Target, the nickel metallochaperone HypA from an unclassified Acidobacteriota bacterium (possibly one domain of it): MHELSLAAGILDIVRQHVQVSQAGRVRAVRVRVGEAAGVVPDSLDFCFDAIVIDTPFAAAFLEIDHVAGDVLQVVDVELDDAMEATA

Starting antibody Fv: VH: EVQLQQSGPGLVKPSQTLSLTCAISGDSVNSDNVAWNWIRQSPSRGLEWLGRTLILEFVINDYAVSVKSRITINPDTSKNQFSLQLNSVTPEDTAVYYCARYANVTNPDSSAFGMDVWGQGTMVTVSS VL: QAVVTQPASVSGSPGQSITISCTGTSSDVRLFKFLSWYQQHPGKAPKLIIYEVSNRPSGISYRFSGSKSGNTASLTISGLQAEDEANYYCSSGKIRPSFGGGTKVTVL

This is the structural model for those sequences.
């Protein structure tokens, strides 16, 4: 499953750049996906949603920017600023 | 056109297991990029998402915290259906139960996912 | 526990526009990216009319429009018709939806 392996790779990048204690605060994971990358964006989105089930990242979702070229890039990770009071 | 047809008993005694089935036509329970959901509705609590099942390389289930200890959802590829089992029911489980498909929703402006097809609903009464 | 709240009822006369609000009880406005609206007539299953705040599925009238500002989403029904009399539910969250309590629309 091409998109499943790509989604797993994206999640691994997020894990490398976000402390485990903040995993539950991750919301938007922005990625650029090129038209020539051989990636089906809707499938990538669905696979990411599936692999975060039962992980600390269960609130995370992709925001896919469609671009030209052969690109697949994690651009940034947005945390939920409003989570400070209730955990 | 995708259709969801529900079946199962409408009356269940307290402490027993509620068991429902949702049969799929026009799609496959193991279709790529599709998730299959159970939702219930009661006058006192409104619409409540219970859980979902999906098949990627293997079955993935995701259950609402409120029912996680009592719920099982199973896909059946040979019959092209998925089931709901809710153990140890009480009168508070009385509701109309719906199955629903979560899939890509196409329109001229955007392409994204939603619960676009629903079963007809099954009224389940839990009473002694 | 509900993530979103709706008014219990809204009414309007035929031909008017009405707006139904859906307000988050959380300050995390990013959760509203995946807000959906459903129409439900008595005895029928819910029908998806808006997804991702403002998108209409194929077959849904342009009279239905969705928007958001901050932690409040809105469904607007323009050119109100008798068949619009129904219950309307918003839901927040992408894969684990949380439904509002519903709004009964009455056409006067």
């Amino acid at each position: 499953m091409h998109e499943l392996s790509l989604a797993a790779g994206i999640l691994d990048i997020v894990r490398q750049h976000v402390q485990v204690s903040q995993a539950g605060r991750v919301r938007a994971v922005r990625v650029r996906v090129g038209e020539a990358a051989g990636v089906v964006p809707d499938s990538l989105d669905f696979c990411f949603d599936a692999i975060v089930i039962d992980t600390p990242f269960a609130a995370a979702f992709l925001e896919i920017d469609h671009v030209a070229g052969d690109v697949l890039q994690v651009v940034d990770v947005e945390l939920d600023d409003a989570m400070e009071a209730t955990a | 056109e995708v259709q969801l047809q529900q079946s199962g008993p409408g009356l269940v005694k307290p402490s027993q297991t509620l068991s429902l089935t949702c049969a799929i036509s026009g799609d496959s329970v193991n279709s790529d990029n599709v998730a299959w959901n159970w939702i219930r509705q009661s006058p006192s609590r409104g619409l409540e998402w219970l859980g979902r099942t999906l098949i990627l390389e293997f079955v993935i289930n995701d259950y609402a915290v409120s029912v996680k200890s009592r719920i099982t959802i199973n896909p059946d590829t040979s019959k092209n259906q998925f089931s709901l089992q809710l153990n140890s029911v009480t009168p508070e489980d009385t509701a109309v139960y719906y199955c629903a498909r979560y899939a890509n929703v196409t329109n001229p402006d955007s392409s994204a996912f939603g619960m676009d097809v629903w079963g007809q609903g099954t009224m389940v009464t839990v009473s002694s | 526990q509900a993530v979103v709240t709706q008014p219990a009822s809204v009414s309007g006369s035929p031909g008017q526009s009405i707006t139904i609000s859906c307000t988050g009880t959380s300050s995390d406005v990013r959760l509203f990216k995946f807000l959906s609206w459903y129409q439900q007539h008595p005895g029928k299953a819910p029908k998806l009319i808006i997804y991702e705040v403002s998108n209409r599925p194929s077959g849904i009238s342009y009279r239905f429009s969705g928007s958001k500002s901050g932690n409040t989403a809105s469904l607007t029904i323009s050119g109100l018709q008798a068949e619009d009399e129904a219950n309307y539910y918003c839901s927040s969250g992408k894969i684990r939806p949380s439904f509002g309590g519903g709004t009964k629309v009455t056409v006067l």

The site centred on the target's helical stretch from Asp42 to Ile53, where exposed Phe46 lay among acidic residues, and extended to strands bearing Arg27, Phe61, Glu63 and Glu78. Antibody residues are marked heavy or light and numbered sequentially along each chain; all others are the target's. Every structure and binding effect described here was computed, not measured.

The first design, light I95N in CDR-L3, ranked about level with the start and was not kept. Asn added a hydrogen bond to Asp49, which Ile had only rested against, but heavy Asn104 lost its bond to Asp42, possibly offsetting the gain.

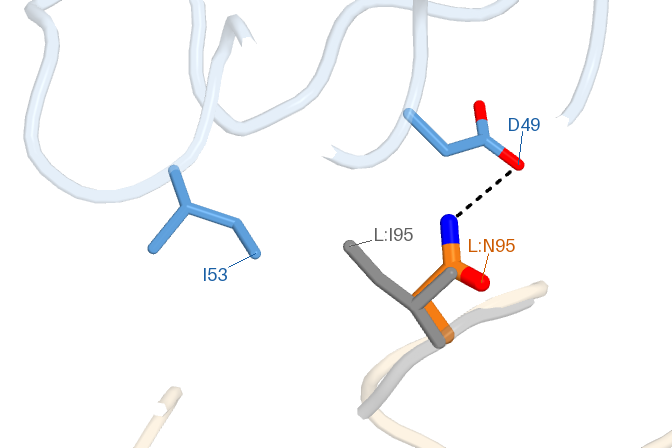
Light I95N beside target Asp49 and Ile53, with the old side chain gray, the new one orange and target residues blue. Dashes in these pictures mark polar contacts in a single prediction; some don't hold up in repeat predictions, and the text doesn't count them.

With heavy F113L and light D28E, predicted affinity fell sharply. Heavy Phe113 in CDR-H3 had lain against Asp42 and Phe46, and light Asp28 in CDR-L1 had formed a salt bridge with Arg27. The variant could not be placed reliably, leaving the cause unresolved.

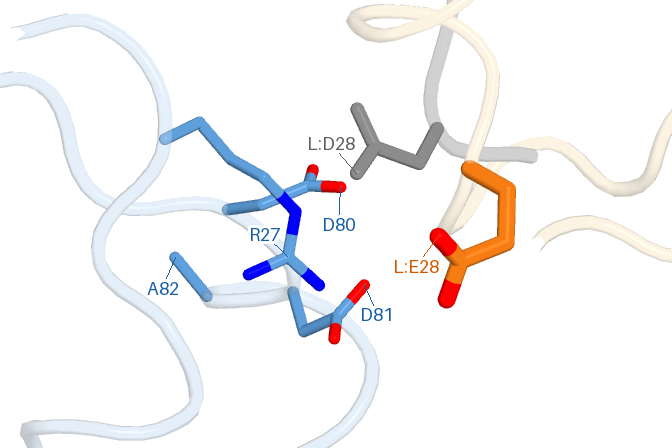
Light D28E near target Arg27, Asp80 and Asp81.

Light K33R in CDR-L1 ranked higher and became the best design so far. Arg kept Lys's salt bridge to Glu63 and also lay against that residue, perhaps helped by its broad guanidinium group. Elsewhere, heavy Glu57 gained a hydrogen bond to the Met1 backbone, while light Asp28 lost its salt bridge.

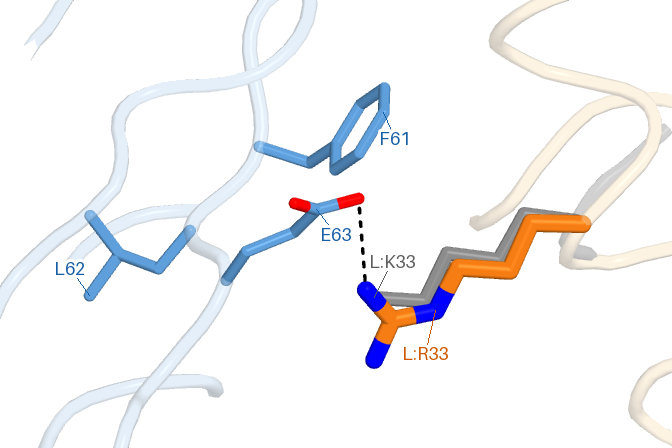
Light K33R with target Phe61, Leu62 and Glu63.

Heavy I60F in CDR-H2 came out behind in the prediction. Ile had nestled against Ile53, whereas Phe met Ala50 instead, suggesting that the ring fitted this part of the helix less well.

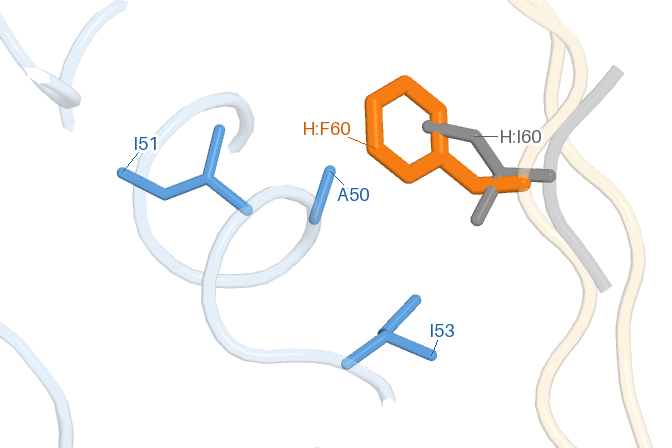
Heavy I60F with target Ala50, Ile51 and Ile53.

The pair heavy N33W and heavy L54W ranked far worse. In CDR-H1, heavy Trp33 reached Val40, Asp42 and Ser43 but gave up Asn's hydrogen bond to Ser43 and its contact with Phe46. In CDR-H2, heavy Trp54 added Ala50 and Ile53 to Leu's contact with Phe46. Heavy Ala35 and Leu56 both left Phe46, so the added bulk may have disrupted its surroundings.

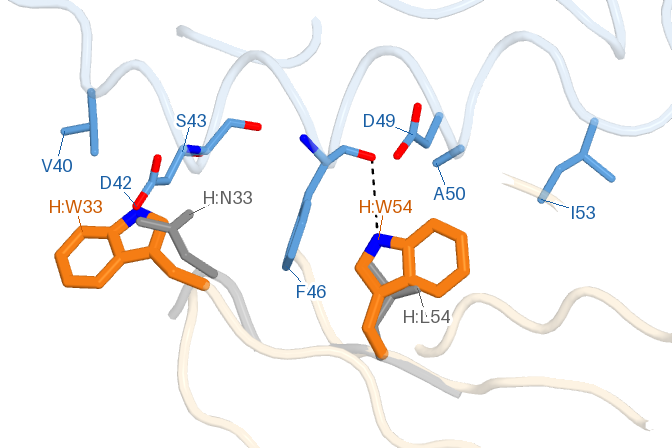
Heavy N33W and L54W along target Val40 to Ile53, with the old binder laid onto the new pose.

Combining heavy L54A with light R33K lowered predicted affinity steeply. The replacements shortened a side chain touching Phe46 and undid the Arg at Glu63, and no dependable pose emerged. Lys had been tolerated in the start, which cast suspicion on the Ala.

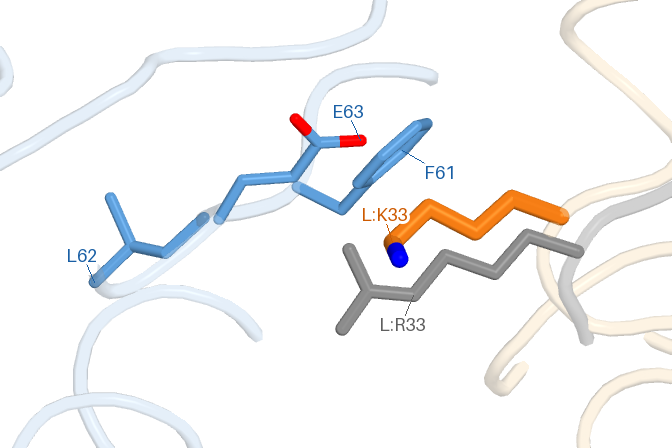
Light R33K beside target Phe61, Leu62 and Glu63.

Heavy F113A with light K94D ranked much lower. The first removed a ring from Asp42 and Phe46; the second put a negative charge where CDR-L3's Lys had formed salt bridges with Asp45 and Asp49. Lost packing and repulsion were both plausible, but the pose was too uncertain to tell.

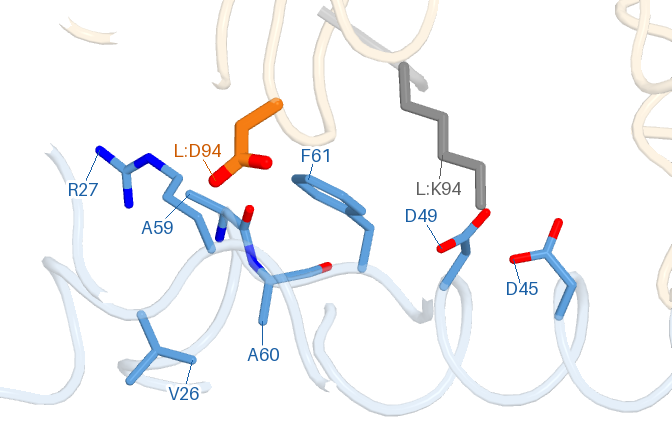
Light K94D near target Asp45 and Asp49, with the variant laid onto the earlier design's pose.

A design carrying heavy V34L and heavy L54A came out far behind. Heavy Leu34 in CDR-H1 only grazed Phe46, as Val had, and heavy Ala54 still reached it. However, heavy Ala35 left Phe46, and heavy Ser111 and Phe113 lost hold of Asp42, suggesting a wider loosening.

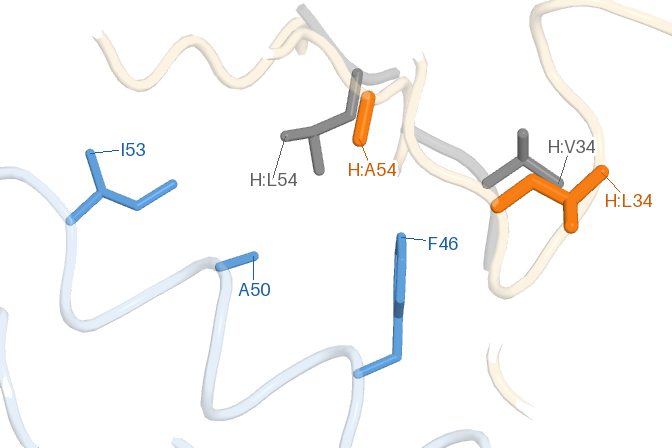
Heavy L54A and V34L with target Phe46, Ala50 and Ile53.

Predicted affinity also dropped heavily with heavy V34I and light F34V. Heavy Val34 had hardly met Phe46, while light Phe34 in CDR-L1 had sat against Phe61. Losing that aromatic pairing was a possible cause, though there was no trustworthy pose to check.

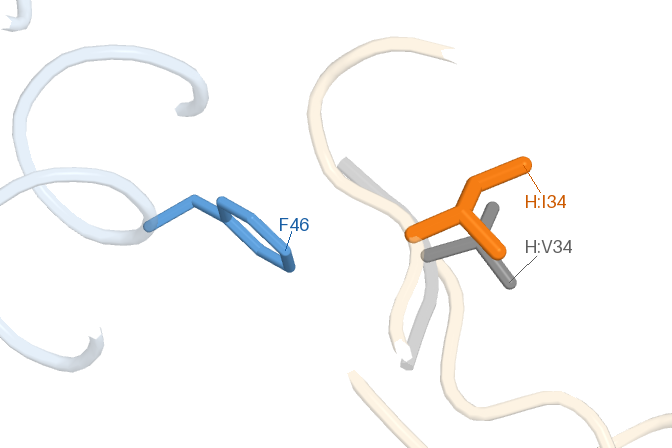
Heavy V34I near target Phe46.

Heavy F113M alone ranked far lower. Where Phe had pressed against Asp42 and Phe46, Met merely brushed Asp45, and heavy Asn104 and Ser111 lost their hydrogen bonds to Asp42. The rigid ring probably both covered the helix and steadied CDR-H3.

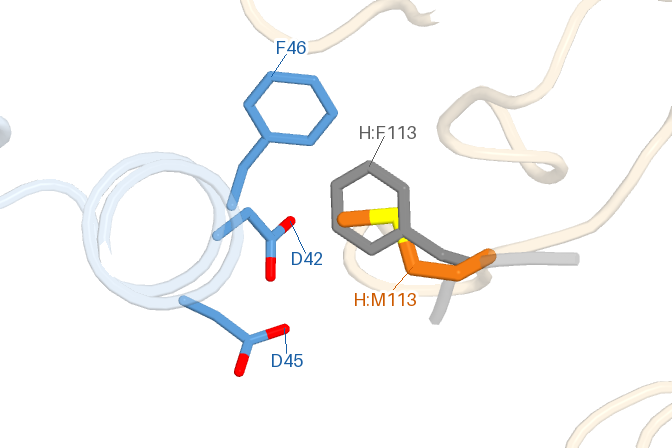
Heavy F113M with target Asp42, Asp45 and Phe46.

Heavy N61L in CDR-H2 ranked much worse and yielded no credible pose. Asn had only skimmed Ile53 and Asp54, so its contacts did not explain the loss.

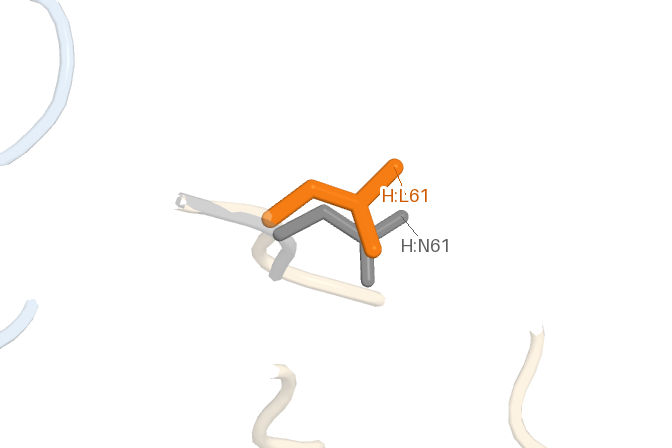
Heavy N61L, with no target residue close enough to be drawn.

Together, heavy I60L and light F34I fell far behind in the prediction. They altered the side chains facing Ile53 and Phe61, respectively, and the binding arrangement became uncertain. Both remained hydrophobic, hinting that shape mattered at one or both positions.

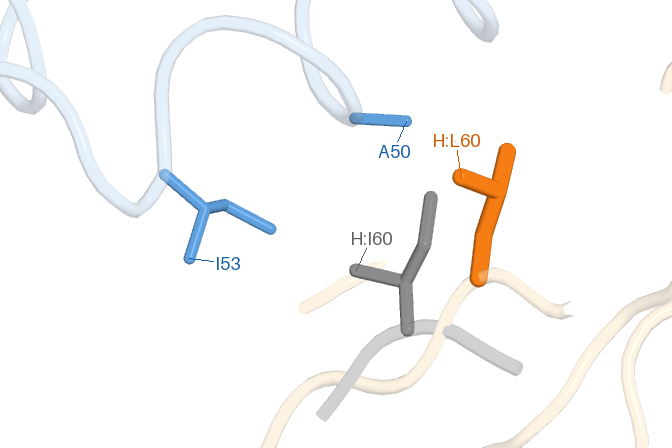
Heavy I60L near target Ala50 and Ile53.

For heavy Y102R with light R33K, predicted affinity was again much lower. Heavy Tyr102 in CDR-H3 had lightly touched Phe46 and Asp49, and light Arg33 had paired with Glu63. A positive charge near Asp49 might seem suitable, but no reliable pose showed what it did.

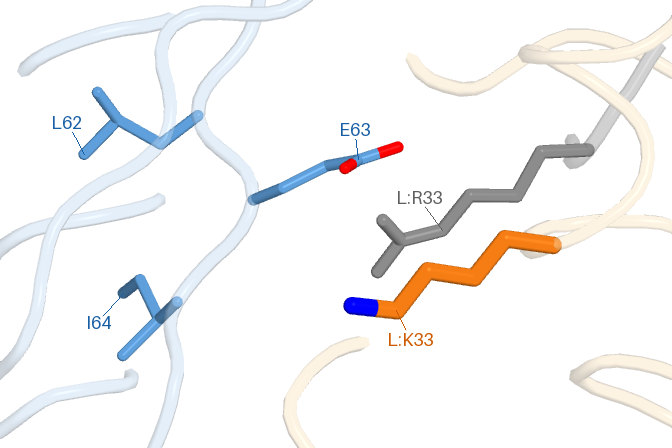
Light R33K with target Leu62, Glu63 and Ile64.

Heavy V34T with heavy S111Y came out ahead in the prediction and became the best design so far. Heavy Thr34 stayed at the fringe of Phe46. In CDR-H3, heavy Tyr111 traded Ser's hydrogen bond to Asp42 for packing against Pro41, Asp42, Asp45 and Ile64, plus a bond to the Ile64 backbone. Heavy Asn33 and the heavy Pro108 backbone also bonded to Asp42. A ring spanning helix and strand offered a plausible explanation, although neither replacement was tested alone.

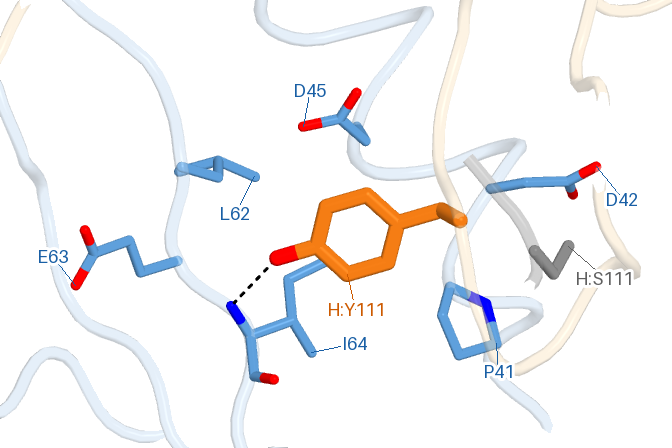
Heavy S111Y among target Pro41, Asp42, Asp45 and Ile64, with the old binder laid onto the new pose.

Adding heavy N104L and light I95N to that design lowered predicted affinity. Heavy Leu104 in CDR-H3 touched Asp42 but could not hydrogen-bond to it as Asn had, and light Asn95, like Ile, simply rested against Asp49. Heavy Asn33 and Pro108 also lost their bonds to Asp42.

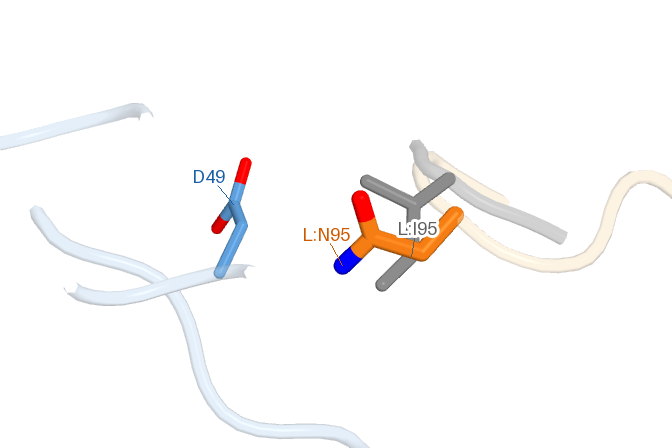
Light I95N beside target Asp49.

Heavy N104L by itself also ranked lower. The same bonds to Asp42 disappeared, and heavy Tyr111 again left Pro41, despite new light-chain contacts with Phe61 and Glu78. The carboxylate apparently needed a polar partner here.

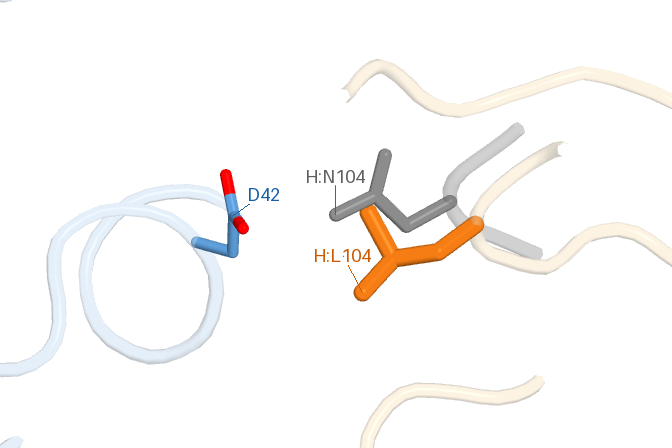
Heavy N104L beside target Asp42.

With heavy F58R and light I95N, predicted affinity rose, and both were kept. Neither Phe nor Arg at heavy 58 in CDR-H2 touched the target consistently, while light Asn95 added a hydrogen bond to Asp49. Heavy Arg52 gained Ile53, and heavy Leu56 shifted from Phe46 to Met1 and Cys47, although heavy Asn33 and Pro108 lost their bonds to Asp42. Since light I95N had earlier been neutral alone, the gain may have involved an indirect effect of the Arg.

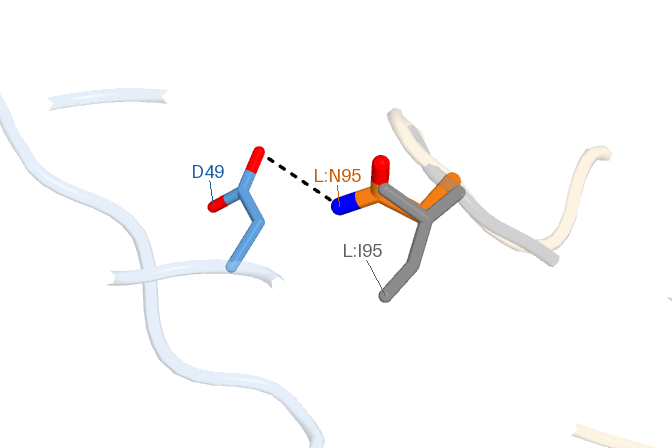
Light I95N next to target Asp49.

This was the best design overall. It carried heavy V34T, F58R and S111Y with light K33R and I95N, ranked far better than the start, and had a confidently predicted interface.

Final sequence: VH: EVQLQQSGPGLVKPSQTLSLTCAISGDSVNSDNTAWNWIRQSPSRGLEWLGRTLILERVINDYAVSVKSRITINPDTSKNQFSLQLNSVTPEDTAVYYCARYANVTNPDSYAFGMDVWGQGTMVTVSS VL: QAVVTQPASVSGSPGQSITISCTGTSSDVRLFRFLSWYQQHPGKAPKLIIYEVSNRPSGISYRFSGSKSGNTASLTISGLQAEDEANYYCSSGKNRPSFGGGTKVTVL

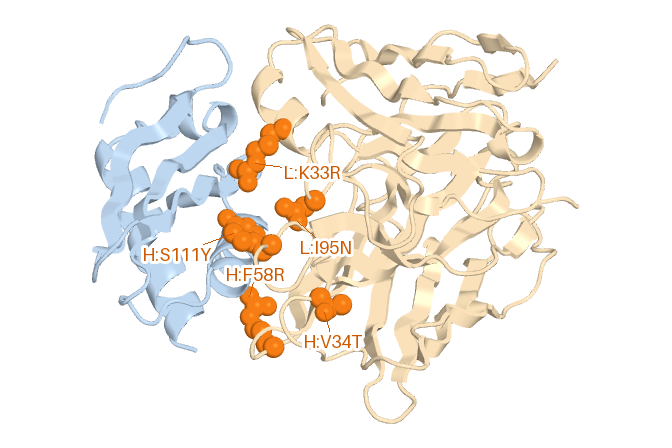
The final complex, with the target pale blue, the binder pale orange and side chains that differ from the start as orange spheres.

Overall, the predictions favored a snug enclosure of target Phe46 by heavy Asn33, Ala35, Leu54, Tyr102 and Phe113, with the clearest evidence for a ring at heavy 113. Asp42 was best served by a hydrogen-bonding side chain at heavy 104, and the neighboring groove accommodated Tyr at heavy 111. Ile at heavy 60 suited the helix near Ile53, and the leading designs all kept light Phe34 against Phe61.

The acidic surface was matched by basic and polar light-chain residues: Lys94 at Asp45 and Asp49, Asn95 at Asp49, Arg30 at Glu78, and Arg33, preferred over Lys, at Glu63. The predictions argued against Met at heavy 113, Phe at heavy 60, and Leu at heavy 61 or 104. On the weaker evidence of paired replacements, they also discouraged Trp at heavy 33 and 54, Ala at heavy 54, removing the ring at light 34, and an acid at light 94.